Changing an antibody Fv against a helix-turn-helix DNA binding protein

The target, a helix-turn-helix DNA binding protein: MAENMHTHAARDDGEDLLTTTEAASLVRISRSTLFRAVEAGKITPLRTPGGHFRFRRSDVLAMLKVGA

The starting heavy (HC) and light (LC) chains, each numbered sequentially: VH: QVKLVQSGAEVKKPGASVKVSCKASGYTLTDHNIAWVRQAPGQGLEWIGEIDPKKGETNYAQKFQGRATMTADTSTSTVYMELSSLRSEDTAVYYCARTSKHFYFLKVWGQGTTVTVSS VL: DIQMTQSPSSLSASVGDRVTITCQASQDITHWLNWYQQKPGKAPKLLIYYADVLQSGVPSRFSGSGSGTDYTFTISSLQPEDIATYYCQQSFRKPYTFGGGTKVEIK

Predicted complex (target, then binder):
């Protein structure tokens, strides 16, 4: 049947969740800059059960449109 | 400016209790957890526990479970830590510190409260 | 509880020396490690969080690295004002335990 990446991801409403590295790369900032944005409340991360950060693609891209 | 100001030094006898206060200013108390950390003379830092002032929920290190009680009074922006059944090894400086929301580091610290337990 | 083994317990170094302090966790803490500096009579000061993120206003001679169970704190060029005791702390799982500390002195 349809074995594509979307049907078995079991992710947030069909939106990919990015790792810290993927999120930082998407908007061409350092990992440290992303974490400072988290600390400042400019973006709110999600967490895996293992404690790793995940980011909604839309939230990450929205940081570019706010200009900081 | 975010500050945590603690109550003054205490001298207690073994078996007594002590209650240390920690008054928050410059932010809304219920926005962050407050941790308690102690340091015996010449020794390292020891995490005692923390309180979520919004929910009143507490977490204690096993060593302090049953002896430590943390409470919050949101109307005065103050948290308290009470330690009962004091022993000489409880002699220490007791710090309150604000736990950050996402990284759980302790950046804002009180000035410390010296508690001395002696016979 | 997660045990944090910090070494060495003390060290002496000259101004300008590279200083390295290590912490080993009893289980994987997935980068959830903070480093603090404490001077006598004062509360600890946060230097580094999440293993390698430098806190705002902290000099760039301080750095952190590591993963899994093994973490390292480095002062690239020791200064007189760096005389202090340094502590690691894991923040992966409560209780958020500290290492035993490393007293750094100038010889």
């Amino acid at each position: 049947m349809a074995e594509n990446m979307h049907t078995h991801a079991a992710r947030d409403d069909g939106e990919d969740l990015l790792t810290t590295t993927e999120a930082a790369s998407l908007v061409r900032i350092s990992r440290s800059t992303l974490f400072r944005a988290v600390e400042a409340g400019k973006i709110t991360p999600l967490r895996t059960p293992g404690g790793h950060f995940r980011f909604r693609r839309s939230d990450v891209l929205a940081m570019l449109k706010v200009g900081a | 400016q975010v500050k945590l100001v603690q109550s003054g030094a205490e001298v207690k006898k073994p078996g007594a209790s002590v209650k240390v206060s920690c008054k928050a200013s410059g932010y809304t108390l219920t926005d962050h957890n407050i941790a308690w950390v102690r340091q015996a003379p010449g020794q390292g830092l020891e995490w005692i526990g923390e309180i979520d002032p919004k929910k009143g929920e507490t977490n204690y290190a096993q060593k302090f479970q049953g002896r430590a009680t943390m409470t919050a009074d949101t109307s005065t922006s103050t948290v308290y830590m009470e330690l009962s059944s004091l022993r000489s090894e409880d002699t220490a400086v007791y710090y309150c510190a604000r736990t950050s929301k996402h990284f759980y580091f302790l950046k804002v610290w009180g000035q410390g409260t010296t508690v001395t337990v002696s016979s | 509880d997660i045990q944090m083994t910090q070494s060495p317990s003390s060290l002496s170094a000259s101004v300008g020396d590279r200083v390295t302090i290590t912490c080993q966790a009893s289980q994987d803490i997935t980068h959830w490690l903070n480093w603090y500096q404490q001077k006598p009579g004062k509360a600890p000061k946060l230097l580094i969080y999440y293993a390698d993120v430098l806190q705002s206003g902290v000099p760039s001679r301080f750095s952190g690295s590591g993963s899994g169970t093994d973490y390292t704190f480095t002062i690239s060029s020791l200064q007189p004002e760096d005389i202090a005791t340094y502590y690691c702390q894991q923040s992966f799982r409560k209780p958020y335990t500290f290492g035993g500390g490393t007293k750094v002195e100038i010889k």

All structures and binding outcomes here were predicted, not measured.

The first mutant combined HC Y104→W and F105→L, and the predicted outcome was a loss of binding. W104 lay against target R47 as the tyrosine had, but L105 only grazed target E39, where the phenylalanine had made firm contact. E39 lost its hydrogen bond to LC Y49, and a new one from HC S100 and a salt bridge from HC K107 apparently did not compensate.

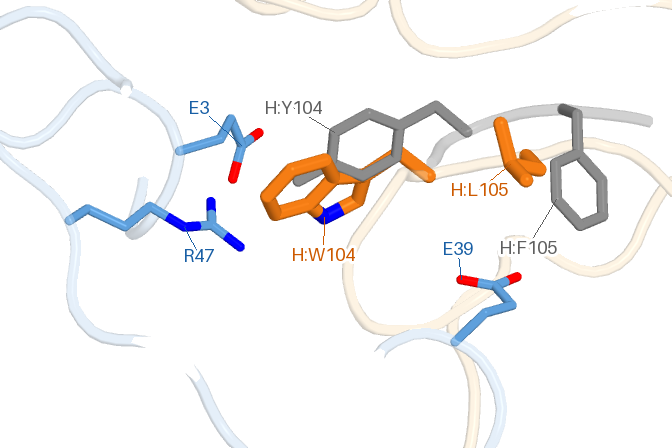
HC Y104→W and F105→L with target E3, E39 and R47; in close-ups, old side chains are gray, new ones orange and target residues blue. In every panel, a dashed line is a polar contact in that particular model; the discussion ignores those that don't recur across predictions.

Relative to the starting design, HC F103→I and Y104→L with LC Y50→I and D52→Y made the predicted interaction far weaker. No reliable placement emerged. The changes removed rings that had met target F35, V38, F53 and R47, along with D52's salt bridge to target R31, so the blame could not be divided.

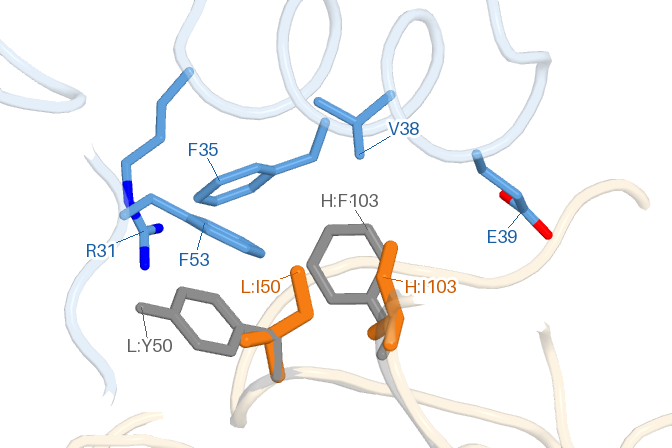
HC F103→I and LC Y50→I, laid onto the earlier pose, with target R31, F35, V38, E39 and F53.

In the modelled complex, the HC F103→Y, LC L54→W mutant bound less favorably than the starting design, and its position was uncertain. F103, in CDR-H3, had sat against the hydrophobic target residues F35, V38 and F53, where a hydroxyl may be costly to bury. Tryptophan might also have crowded target R36, which L54 had just brushed.

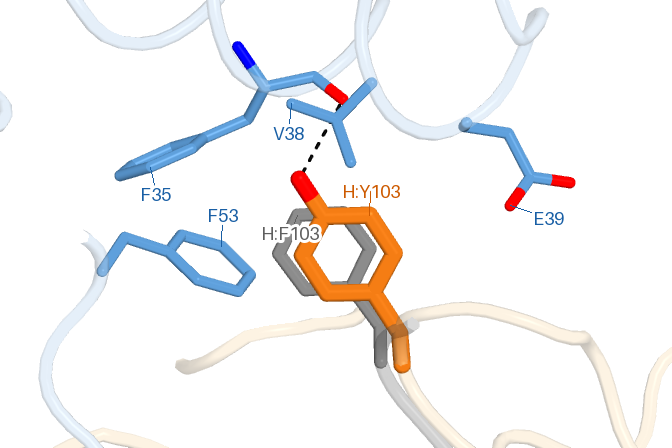
HC F103→Y with target F35, V38, E39 and F53.

The LC Y50→L mutant was predicted to bind about as well as the starting design, and was not kept. Leucine took over the tyrosine's contact with target F35, suggesting that this CDR-L2 position could manage without an aromatic ring. The hydrogen bond from LC Y49 to target E39 disappeared at no evident cost.

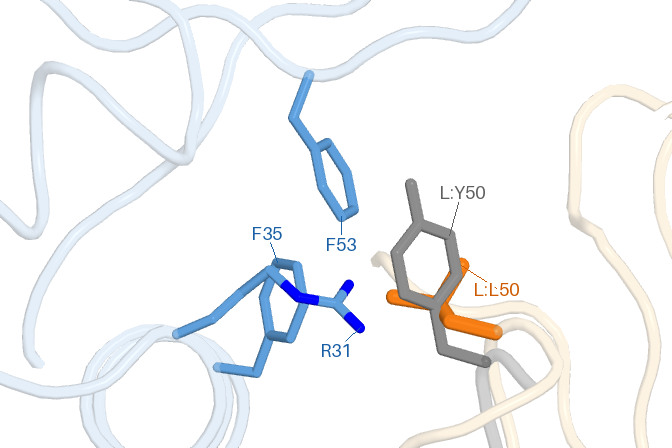
LC Y50→L with target R31, F35 and F53.

For HC Y104→G with LC T30→N, Y50→W and F92→W, the computed result was a large loss. The original residues had met target R47, H52, F35 and, faintly, G50, respectively. The tryptophans may have been too bulky, but without a trustworthy model of the complex, no single change could be faulted.

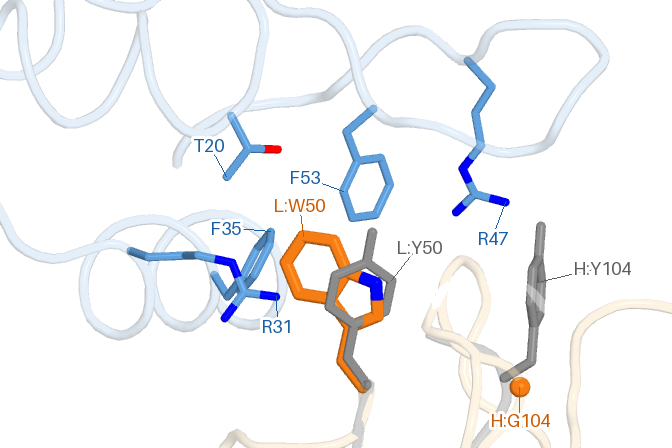
LC Y50→W and HC Y104→G, laid onto the earlier pose, with target T20, R31, F35, R47 and F53.

LC W32→Y made the predicted interaction far stronger, and this became the best design so far. The tryptophan, in CDR-L1, had rested against target R47 and F53 and hydrogen-bonded to the backbone of target G51. Tyrosine kept that bond, lay against target H6 and G51, and added a hydrogen bond to R47. A smaller ring whose hydroxyl can both donate and accept probably suited this polar spot better. LC Y49 again lost its bond to target E39.

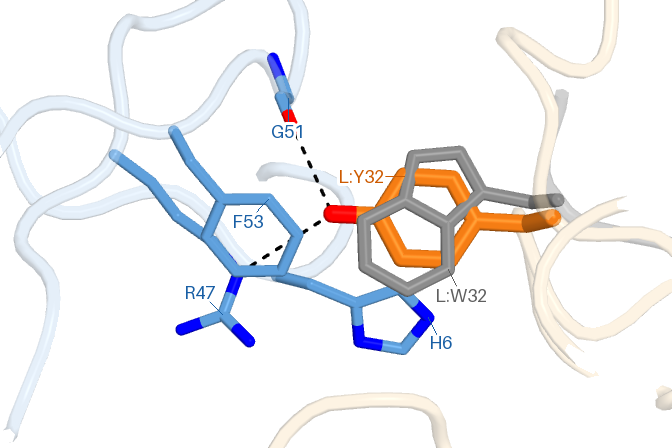
LC W32→Y, with the old binder laid onto the new pose, and target H6, R47, G51 and F53.

With HC F105→H and LC H31→E added, the modelled complex was more favorable still, and both changes were carried forward. Histidine preserved the ring contact with target E39 and added a hydrogen bond, which phenylalanine cannot offer a carboxylate. LC Y49 also settled against E39. H31 had grazed target R31, whereas E31 made no lasting contact. The histidine at 105 was thus the likelier contributor, though it was not tested alone.

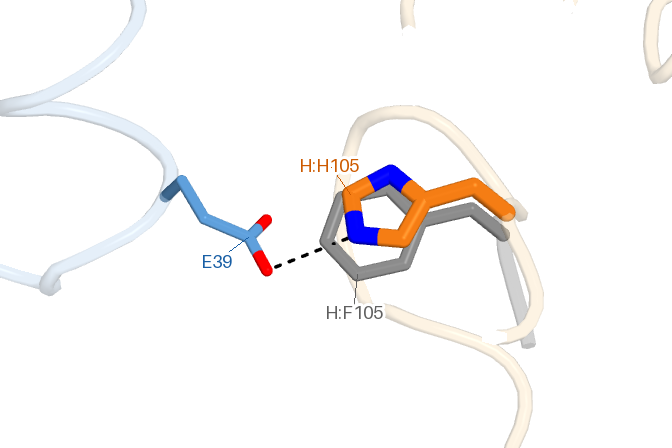
HC F105→H with target E39.

The mutant with LC Y32→G, Y49→N, F92→L and R93→F was predicted to be a much weaker binder than the best design so far, and could not be placed reliably. Glycine gave up the side chain that bonded to target R47 and G51, and asparagine removed a ring beside target E39. Those losses plausibly mattered more than the CDR-L3 changes, since F92 and R93 had only skimmed target G50 and P49.

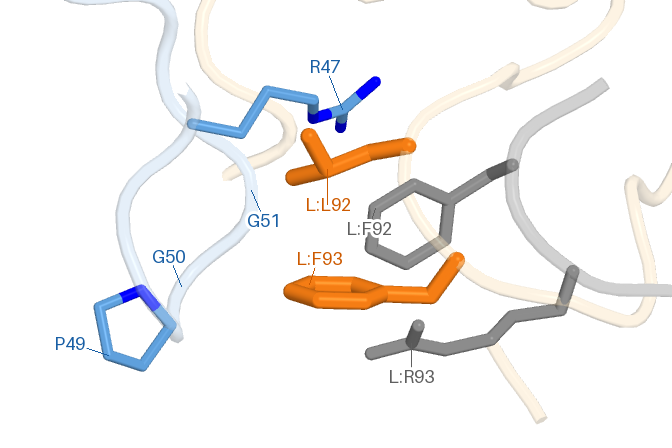
LC F92→L and R93→F with target R47, P49, G50 and G51.

The predicted effect of HC S100→H, F103→S and Y104→F with LC Y32→I was a steep loss. Serine abandoned nearly all of F103's hydrophobic contact, and isoleucine reached target F53 but could not replace Y32's hydrogen bonds. The binder shifted: HC H102 lost target V38 and its backbone bond to R47, and HC H105 its bond to target E39. New contacts, including H100 with E39 and F104 with R47, did not rescue it.

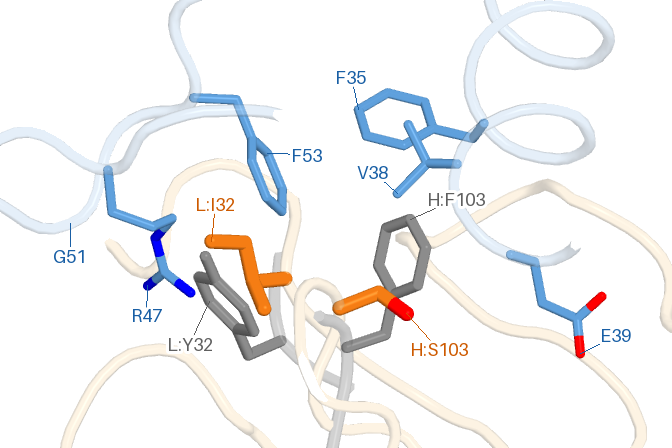
HC F103→S and LC Y32→I with target F35, V38, E39, R47, G51 and F53.

Compared with the best design so far, LC Y49→F and R93→L weakened the computed interaction. F49 still lay against target E39, which gained a salt bridge from HC K107, while L93 lost only the arginine's faint touch on target P49. The contacts did not explain the decline.

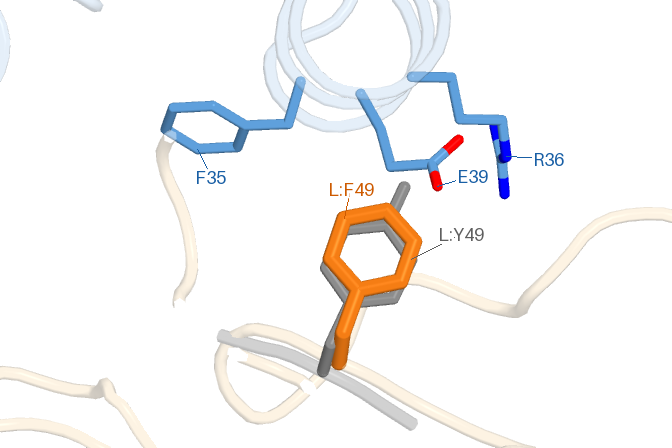
LC Y49→F with target F35, R36 and E39.

The mutant carrying HC Y104→K and H105→F with LC Y32→W and V53→I bound less favorably in the model. Restoring the starting residues at 105 and 32 cost their hydrogen bonds to target E39 and R47, the likeliest cause. K104 found no steady partner, I53 stayed on target F35 while trading R36 for S32, and LC T30 gained a bond to the backbone of target G50.

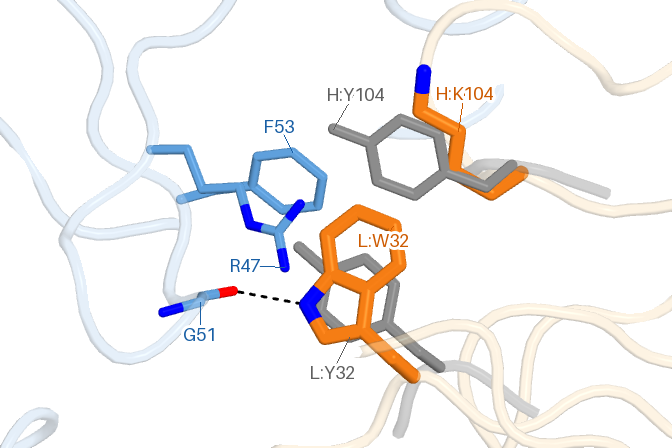
LC Y32→W and HC Y104→K with target R47, G51 and F53.

The HC H105→Y, LC F92→H mutant was expected to be a far weaker binder. Tyrosine kept both the contact and the hydrogen bond with target E39, and H92 grazed target G50 as before. HC F103 did lose target V38, perhaps because the larger ring at 105 disturbed CDR-H3, but that hardly accounted for so large a drop.

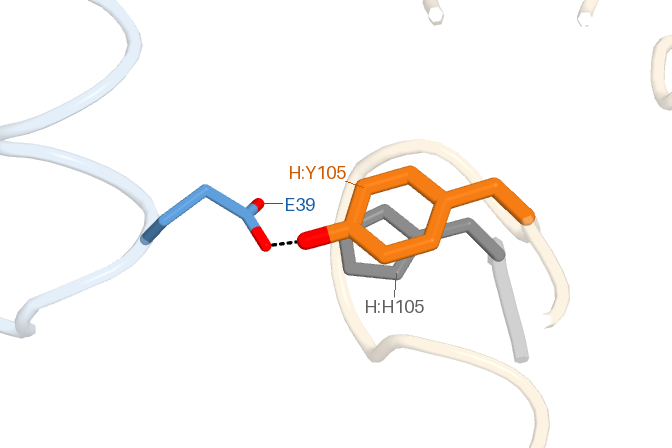
HC H105→Y with target E39.

Combining HC S100→T and F103→Y with LC Y49→M and L54→M brought a large predicted loss, with no dependable model of the complex. S100, F103 and Y49 had all bordered target E39, while L54 had bonded to target R36 through backbone. A hydroxyl at 103 was again suspect, but so was losing the ring at 49.

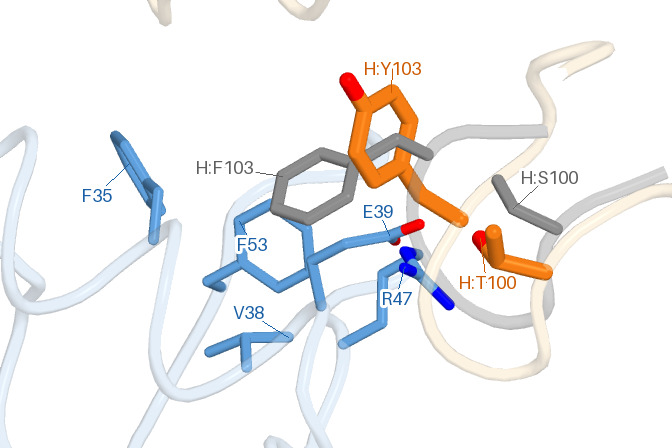
HC F103→Y and S100→T, laid onto the earlier pose, with target F35, V38, E39, R47 and F53.

On its own, LC Y49→G made the predicted interaction far weaker and left the binder's position unresolved. Although a framework residue, Y49 had lain directly against target E39. Glycine removed that surface and may also have left the neighboring loops unsupported.

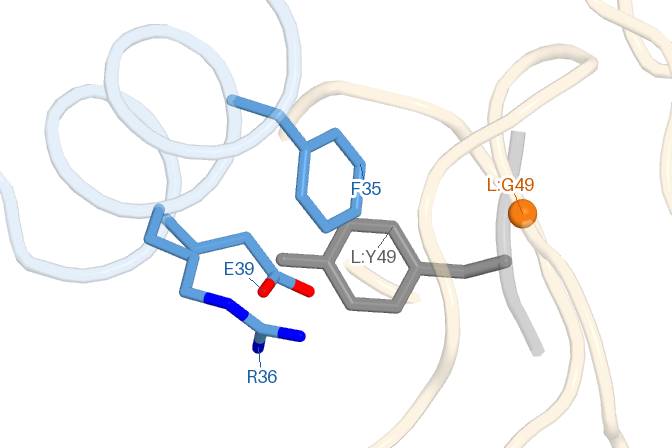
LC Y49→G with target F35, R36 and E39.

In the modelled complex, the mutant with HC Y104→G and LC T30→V, F92→L and Y96→R bound more favorably than the best design so far, and all its changes were kept. V30 met target H52 as threonine had, and L92 lightly touched target R47 and G51 as well as G50. Neither G104 nor R96 made steady contact, but by then Y104 had only grazed R47 and Y96 had no lasting partner. HC S100 gained a hydrogen bond to target E39, and LC Y32 reached target F53. Trimming bulky side chains may have let the interface settle, though no change could be credited individually.

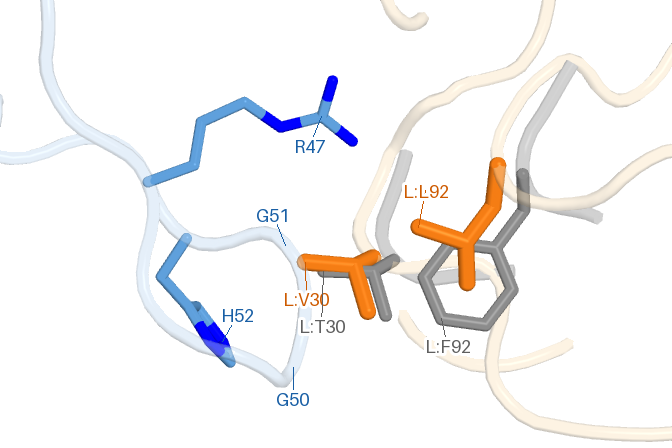
LC T30→V and F92→L with target R47, G50, G51 and H52.

This was the best design overall, confidently modelled and predicted to bind far better than the start: VH: QVKLVQSGAEVKKPGASVKVSCKASGYTLTDHNIAWVRQAPGQGLEWIGEIDPKKGETNYAQKFQGRATMTADTSTSTVYMELSSLRSEDTAVYYCARTSKHFGHLKVWGQGTTVTVSS VL: DIQMTQSPSSLSASVGDRVTITCQASQDIVEYLNWYQQKPGKAPKLLIYYADVLQSGVPSRFSGSGSGTDYTFTISSLQPEDIATYYCQQSLRKPRTFGGGTKVEIK

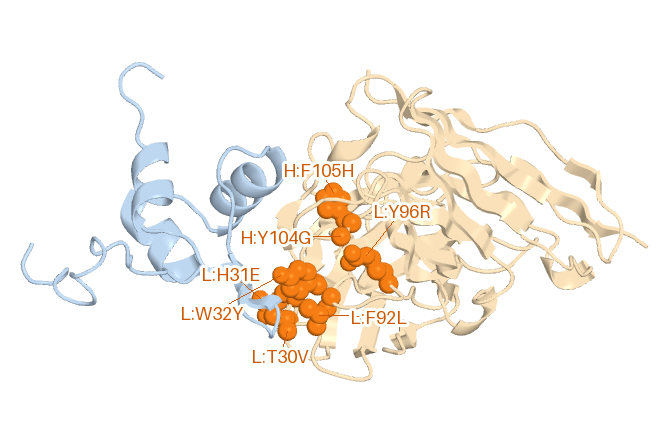
The final complex, with the target pale blue, the binder pale orange and side chains that differ from the start as orange spheres.

For this target, the predictions favor hydrophobic cover over F35, V38 and F53, flanked by hydrogen-bonding rings. HC F103 and LC Y50 and V53 supplied that cover, with HC H102 extending it to target P45. Leucine also served at LC 50, but every mutant replacing F103 fared worse, always alongside other changes. Tyrosine at LC 32, bonding to target R47 and the G51 backbone, gave the clearest gain. Around target E39, the models favor a compact donor ring at HC 105, supported by HC S100 and LC Y49. At the edges, LC D52 paired with target R31, LC L54 made a backbone bond to target R36, and LC V30 met target H52, while HC 104 needed no side chain in the final design.

The predictions argue against glycine at LC 49, tryptophan at LC 32 and, less directly, polar side chains at HC 103. Extra charge pairing was not enough either: a salt bridge from HC K107 to target E39 appeared only in mutants predicted to bind worse.